Side-chain recognition between a minibinder and 5-formyltetrahydrofolate cyclo-ligase

The starting design was a 63-residue minibinder, two helices flanking a pair of strands, set against a loop-rich surface of 5-formyltetrahydrofolate cyclo-ligase from Saccharibacillus. All structures and binding outcomes described here were predicted computationally, not measured.

Target sequence: MERVRAELPESLRLEASSVVCEYAADRLDALRERKGAPLVVLGYLPYRGELDIRPLLETCRGCGDTVLAPRIERGTRRMRLLELKSAADEASGSWGIPEPKEHLPEWPEDRLGSIDVMFVPGLAFDFKGGRVGYGGGFYDRLMERFEACGASPGIWALSFAEQTVEEVPMEPHDFRIELLIVPSGMNSTQDLV

Starting design: SSFKEDLKAYREFKKRVFKIADEVGLMFTPTGEPLPVEGTDSKEAKELFKQFKEHVKKLKEYQ

This is the structural model for those sequences.
């Protein structure tokens, strides 16, 4: 018999997202201080019940950071990284999926090394850096592009408590989350990396 | 079945979906979720989307 986990009510989702975004902002503040300059941050635009990272993205823009978000190129399935200068740069595509507007400046391949932190969405996470993605291998292929040009962004994830599992079986070549931020904040995988 | 077994089945399903998506009329969200192209009459795309949702639902039961 199949059990169905109830979706979080929207108010709880937004509240937990706000808490996680605040913890992430504090960690980005520390990184920005060590760098001595604004960050280049790759986020995502939440779809349906994904953790709402938008408060964090607004905070980053307010700090002078460059904020990037992905758009999937049709036909090739290449992840284009587009710069979002404001919330107005989003569009609603098929199925109401938010994505960066098509004409926005694309971050060039030879500048992938300038990305300081990437926030990776997922279906499930564990506390050892394991992640279950939704599909297509887009973040796995993006990691290959980073490696090809010597880029090494921080690989962070924001997660609801409900998205955690005891252990994600991992293949030897799967990338790992380096910092997992949850509403508790005190049990992040950052301390284990 | 176990989480490991269900996850393995999900990963194999996703590999197949990715390989044939254009042929059957599936698109992908920026985070990688497969969806039928809006307005499609492809029964295969709709069936694969249903199967995708069943896989995700099963995995969420371990959360």
């Amino acid at each position: 018999m199949e059990r169905v986990r109830a979706e979080l009510p929207e108010s709880l989702r937004l509240e937990a997202s706000s808490v996680v975004c605040e913890y992430a902002a504090d960690r980005l503040d520390a990184l920005r201080e060590r760098k001595g300059a604004p960050l280049v941050v790759l986020g995502y635009l939440p779809y349906r019940g994904e953790l709402d990272i938008r408060p964090l993205l607004e905070t980053c823009r307010g700090c002078g950071d460059t904020v990037l978000a992905p758009r999937i190129e049709r036909g090739t399935r290449r992840m284009r990284l587009l710069e979002l200068k404001s919330a107005a740069d989003e569009a609603s595509g098929s199925w109401g999926i938010p994505e960066p507007k098509e004409h926005l400046p694309e971050w060039p391949e030879d500048r992938l090394g300038s990305i300081d932190v990437m926030f990776v969405p997922g279906l499930a996470f564990d506390f050892k850096g394991g992640r279950v993605g939704y599909g297509g291998g887009f973040y796995d292929r993006l990691m290959e592009r980073f490696e090809a040009c010597g880029a090494s962004p921080g690989i962070w994830a924001l997660s609801f408590a409900e998205q955690t599992v005891e252990e994600v079986p991992m293949e030897p070549h799967d990338f790992r989350i380096e910092l997992l931020i949850v509403p508790s904040g005190m049990n992040s995988t950052q301390d284990l990396v | 079945s176990s989480f490991k077994e269900d996850l393995k089945a999900y990963r194999e399903f996703k590999k197949r979906v990715f390989k044939i998506a254009d042929e059957v009329g599936l698109m992908f969200t920026p985070t990688g979720e497969p969806l039928p192209v809006e307005g499609t009459d492809s029964k295969e795309a709709k069936e694969l989307f249903k199967q995708f949702k069943e896989h995700v639902k099963k995995l969420k039961e371990y959360q």

The binder's first helix ran from target Pro169 past Val132 and Tyr134 to Arg77. Its strands lay against target Tyr47, Trp95, Ile97 and Phe138, and the loop between them reached target Glu50. Its second helix rested on target Leu123.

Round 1. F18V was favored by the calculation and became the incumbent. In the first helix, Phe18 had leaned on target Arg77, Gly136, Phe138 and Arg141. Valine gave up that packing but hydrogen-bonded to Arg77 through its backbone, while binder Arg11 gained a salt bridge to target Asp174. The smaller side chain may have let the helix settle better.

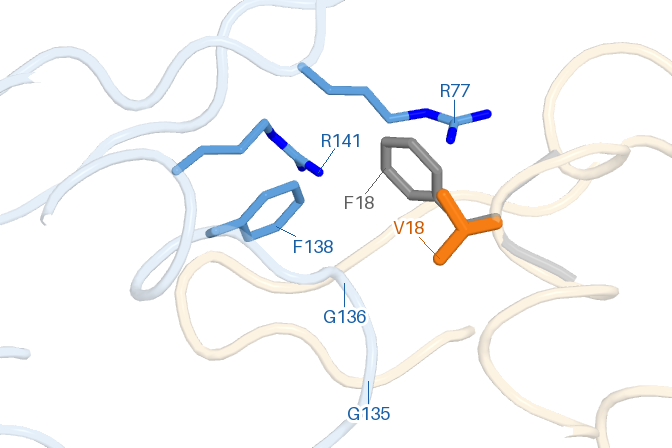
F18V, with the old side chain in gray, the new in orange, and target Arg77, Gly136, Phe138 and Arg141 in blue. Throughout, dashed lines are the polar contacts of just the one model drawn; the discussion ignores those that don't recur across predictions.

Round 2. The calculation strongly disfavored F28Y. Phe28, in the first strand, had nestled against target Arg77, Gly136 and Phe138. With tyrosine the binder could not be placed reliably, leaving no new contacts to compare. The site may have had little room for a hydroxyl.

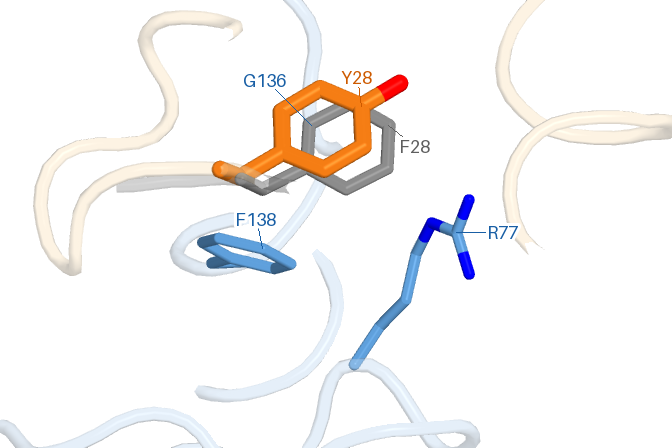
F28Y beside target Arg77, Gly136 and Phe138.

Round 3. F52Y, in the second helix, was favored and carried forward. Phenylalanine had only grazed target Tyr134, and tyrosine also brushed Leu123 and Gly135. Binder Thr31 gained packing against target Tyr134 and Tyr139, although the first helix lost hydrogen bonds to the target backbone. The benefit may have been indirect.

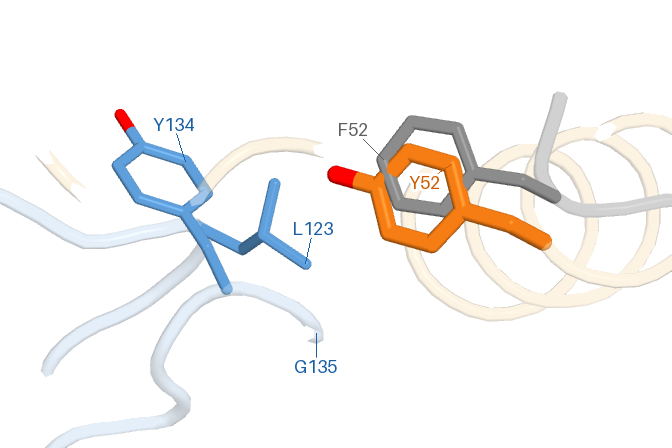
F52Y with target Leu123, Tyr134 and Gly135.

Round 4. Y10M was heavily disfavored. From the first helix, Tyr10 had packed against target Leu123 and Val132 and hydrogen-bonded to the backbone of Gly133. Methionine merely skimmed target Tyr134, suggesting that a flexible nonpolar chain could not replace the ring and its hydroxyl.

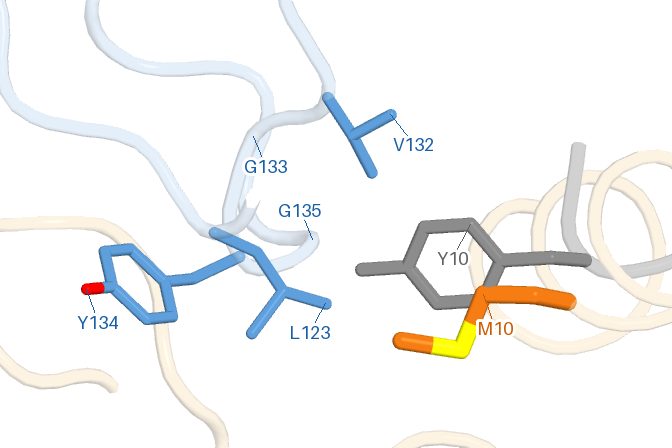
Y10M among target Leu123, Val132, Gly133 and Tyr134.

Round 5. F28Y, now on the incumbent carrying Tyr52, was disfavored. The new ring met target Arg77, Gly136 and Phe138, just as phenylalanine had. The cost of burying a hydroxyl could account for both results with this change.

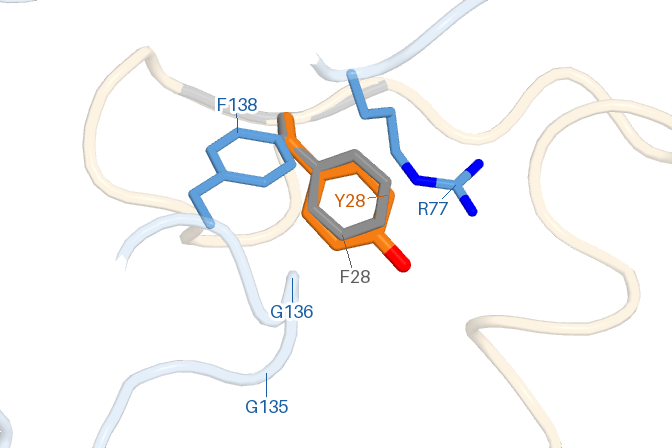
F28Y with target Arg77, Gly135, Gly136 and Phe138.

Round 6. The calculation was indifferent to R11N, and the first helix kept its arginine. Arg11 had hydrogen-bonded to the backbone of target Pro169, touched Glu171 and paired with Asp174, whereas asparagine scarcely reached Pro169. Such polar contacts may have gained little over contact with water.

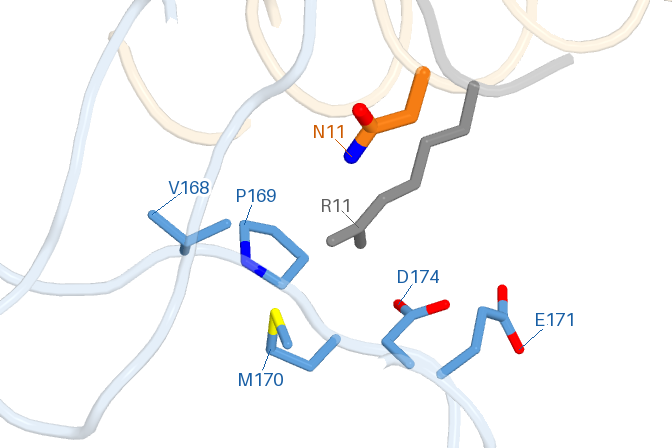
R11N near target Pro169, Glu171 and Asp174.

Round 7. K14Y was disfavored by the calculation. Lys14, in the first helix, had lain on target Tyr134 and Gly135, and tyrosine extended the contact to Gly136. However, binder Tyr10 lost target Val132, and binder Arg11 lost its hydrogen bond to target Pro169. The bulky ring may have nudged the helix out of position.

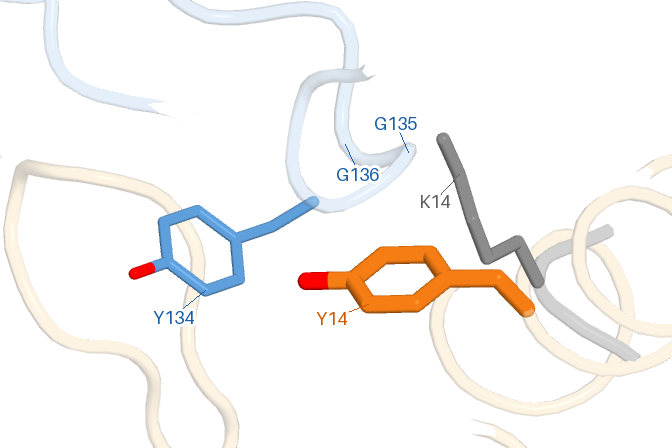
K14Y with target Tyr134, Gly135 and Gly136, the old binder superimposed on the new pose.

Round 8. E61N was neither favored nor disfavored, so the incumbent stood. Neither side chain at this position in the second helix made lasting contact with the target, which probably explained why the charge mattered so little.

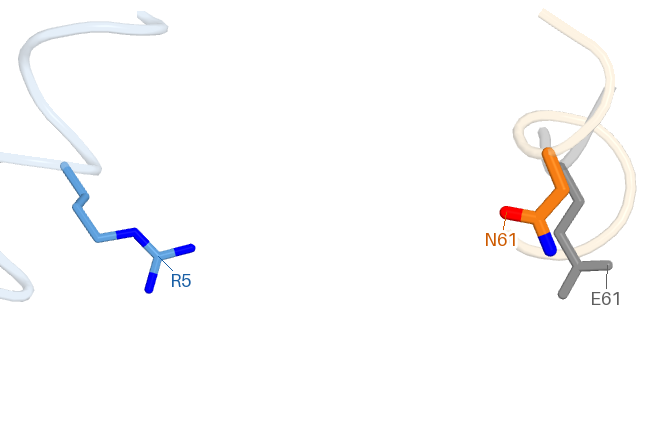
E61N shown with target Arg5.

Round 9. The charge reversal E33K came out level with the incumbent and was not kept. Glutamate in the second strand had rested against target Tyr134, and lysine retained that contact while adding Glu50. Reaching an acidic neighbor brought no evident net reward.

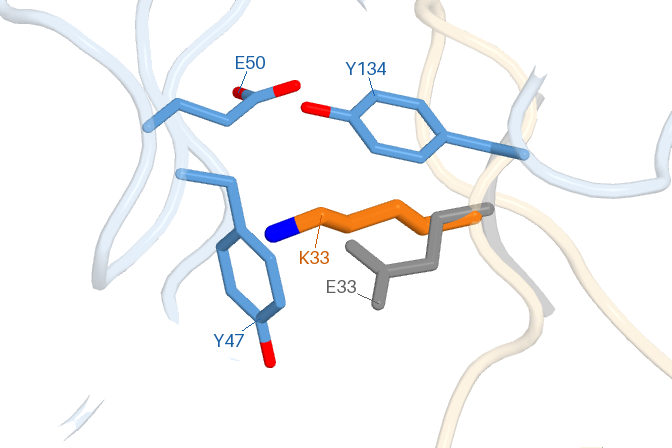
E33K beside target Tyr47, Glu50 and Tyr134.

Round 10. At the binder's C-terminus, Q63D was disfavored. Glutamine had hydrogen-bonded to the backbone of target Leu123 and lain against Gln163, but aspartate only grazed Thr164 and Val165. Being shorter and lacking an amide donor, it probably could not sustain the bond.

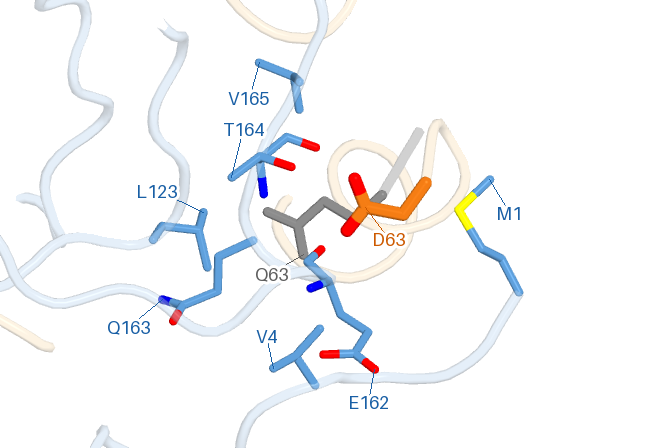
Q63D with target Leu123, Gln163, Thr164 and Val165.

Round 11. The calculation disfavored T29L in the first strand. Both side chains sat against target Tyr47 and Ile97, so their partners did not explain the result. Neighboring binder Pro30 lost touch with target Ile97, perhaps because leucine crowded the site.

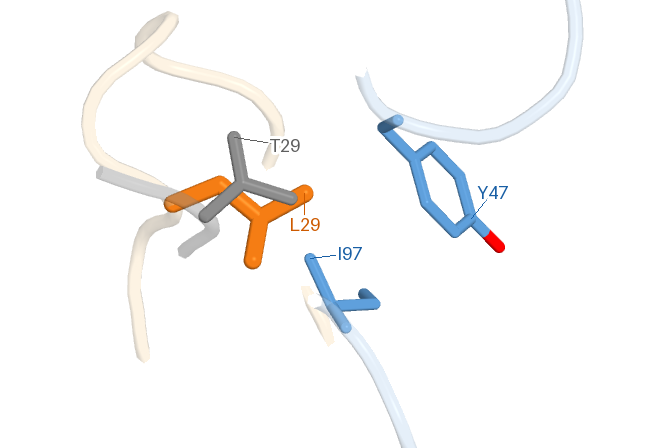
T29L beside target Tyr47 and Ile97.

Round 12. V18A was disfavored relative to the incumbent. Valine's backbone hydrogen bond to target Arg77 gave way to a glancing contact. Together with the first round, this suggested that an intermediate size suited the position, phenylalanine being too large and alanine too small.

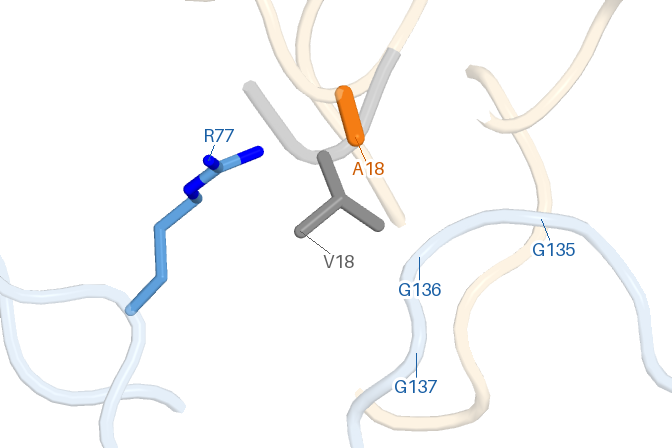
V18A near target Arg77, Gly135, Gly136 and Gly137.

Round 13. L59Y was disfavored by a wide margin. Leu59, in the second helix, had made only slight contact with target Val132, yet the tyrosine variant yielded no dependable binding arrangement. The contacts offered no explanation, though a larger, more polar side chain might have disturbed the binder's own packing.

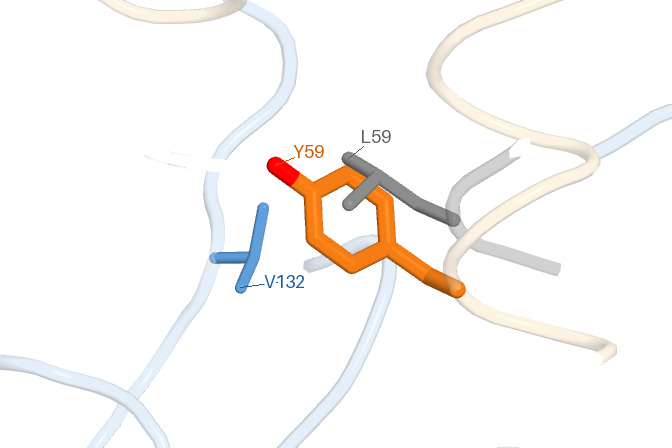
L59Y shown with target Val132.

Round 14. The calculation strongly favored K14G, which joined the incumbent. Where lysine had pressed on target Tyr134 and Gly135, glycine hardly met Gly135. Binder Tyr10 and Glu38 gained hydrogen bonds to the backbones of target Tyr134 and Trp95, respectively, but these had also appeared in rounds without improvement. Relief of crowding against the target's glycine-rich loop was a plausible cause, consistent with K14Y.

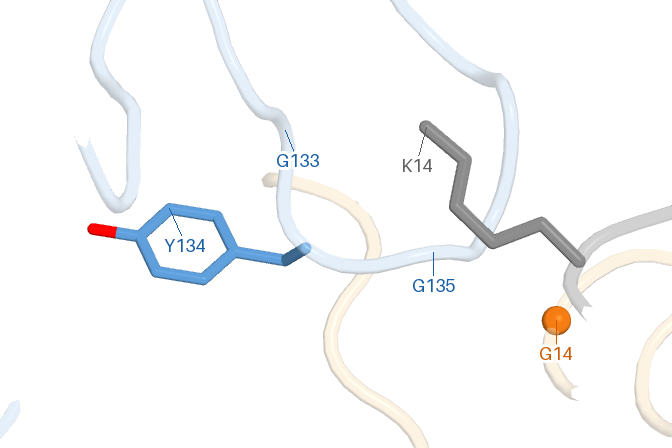
K14G alongside target Gly133, Tyr134 and Gly135.

Round 15. T31S, in the loop between the strands, was favored and retained. Serine preserved threonine's hydrogen bond to target Glu50 and its contact with Tyr134, while releasing Pro121 and Tyr139. Binder Pro30 gained contact with target Ile72. Removing the methyl group may have eased the loop's fit while sparing its hydroxyl.

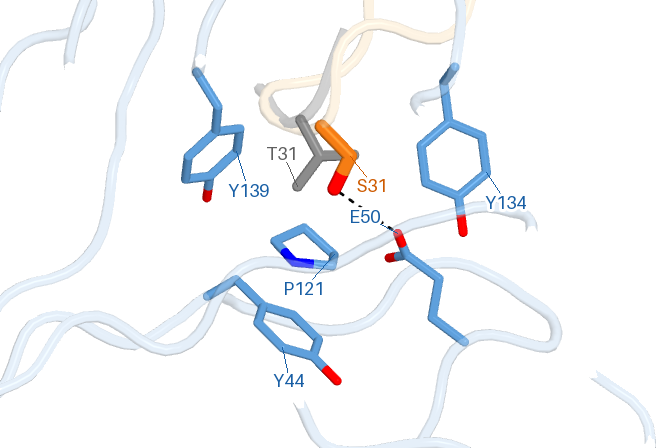
T31S among target Glu50, Pro121, Tyr134 and Tyr139.

Round 16. F28I was disfavored. Of phenylalanine's target partners, isoleucine kept Phe138 but lost Arg77 and Gly136, and binder Val18 lost its backbone hydrogen bond to target Arg77. A branched aliphatic group apparently could not span the surface covered by a flat ring.

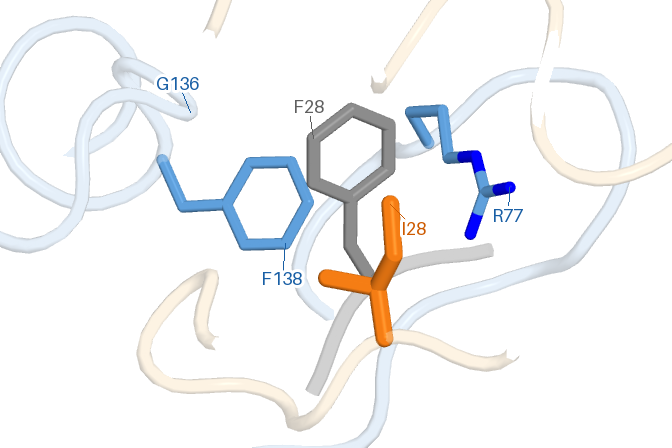
F28I beside target Arg77, Gly136 and Phe138.

The best design of the series carried K14G/F18V/T31S/F52Y. It was strongly favored over the start, and its interface was predicted with confidence.

Final design: SSFKEDLKAYREFGKRVVKIADEVGLMFTPSGEPLPVEGTDSKEAKELFKQYKEHVKKLKEYQ

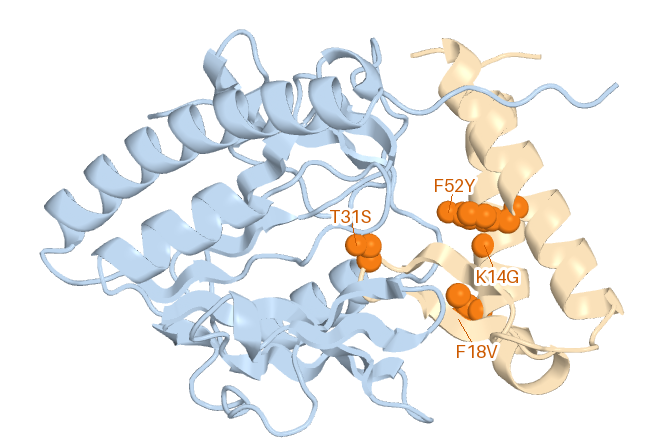
The whole final complex, with the target in pale blue, the binder in pale orange and side chains that differ from the start as orange spheres.

Against this target, the predictions favored a binder anchored by Tyr10, packing on target Val132 and bonding to the adjacent backbone, and by Phe28, spanning target Arg77, Gly136 and Phe138. Facing the target's glycine-rich loop, they preferred little bulk: glycine at binder position 14 and valine at 18. They also favored well-placed polar groups, with binder Ser31 bonding to target Glu50, and binder Tyr52 and Gln63 to the backbones of target Tyr134 and Leu123 in the final model. Binder positions 11, 33 and 61 tolerated the changes in charge that were tried. The binder residues to avoid, by these predictions, were aromatic rings at 14 and 18, methionine at 10, alanine at 18, tyrosine or isoleucine at 28, leucine at 29, tyrosine at 59 and aspartate at 63.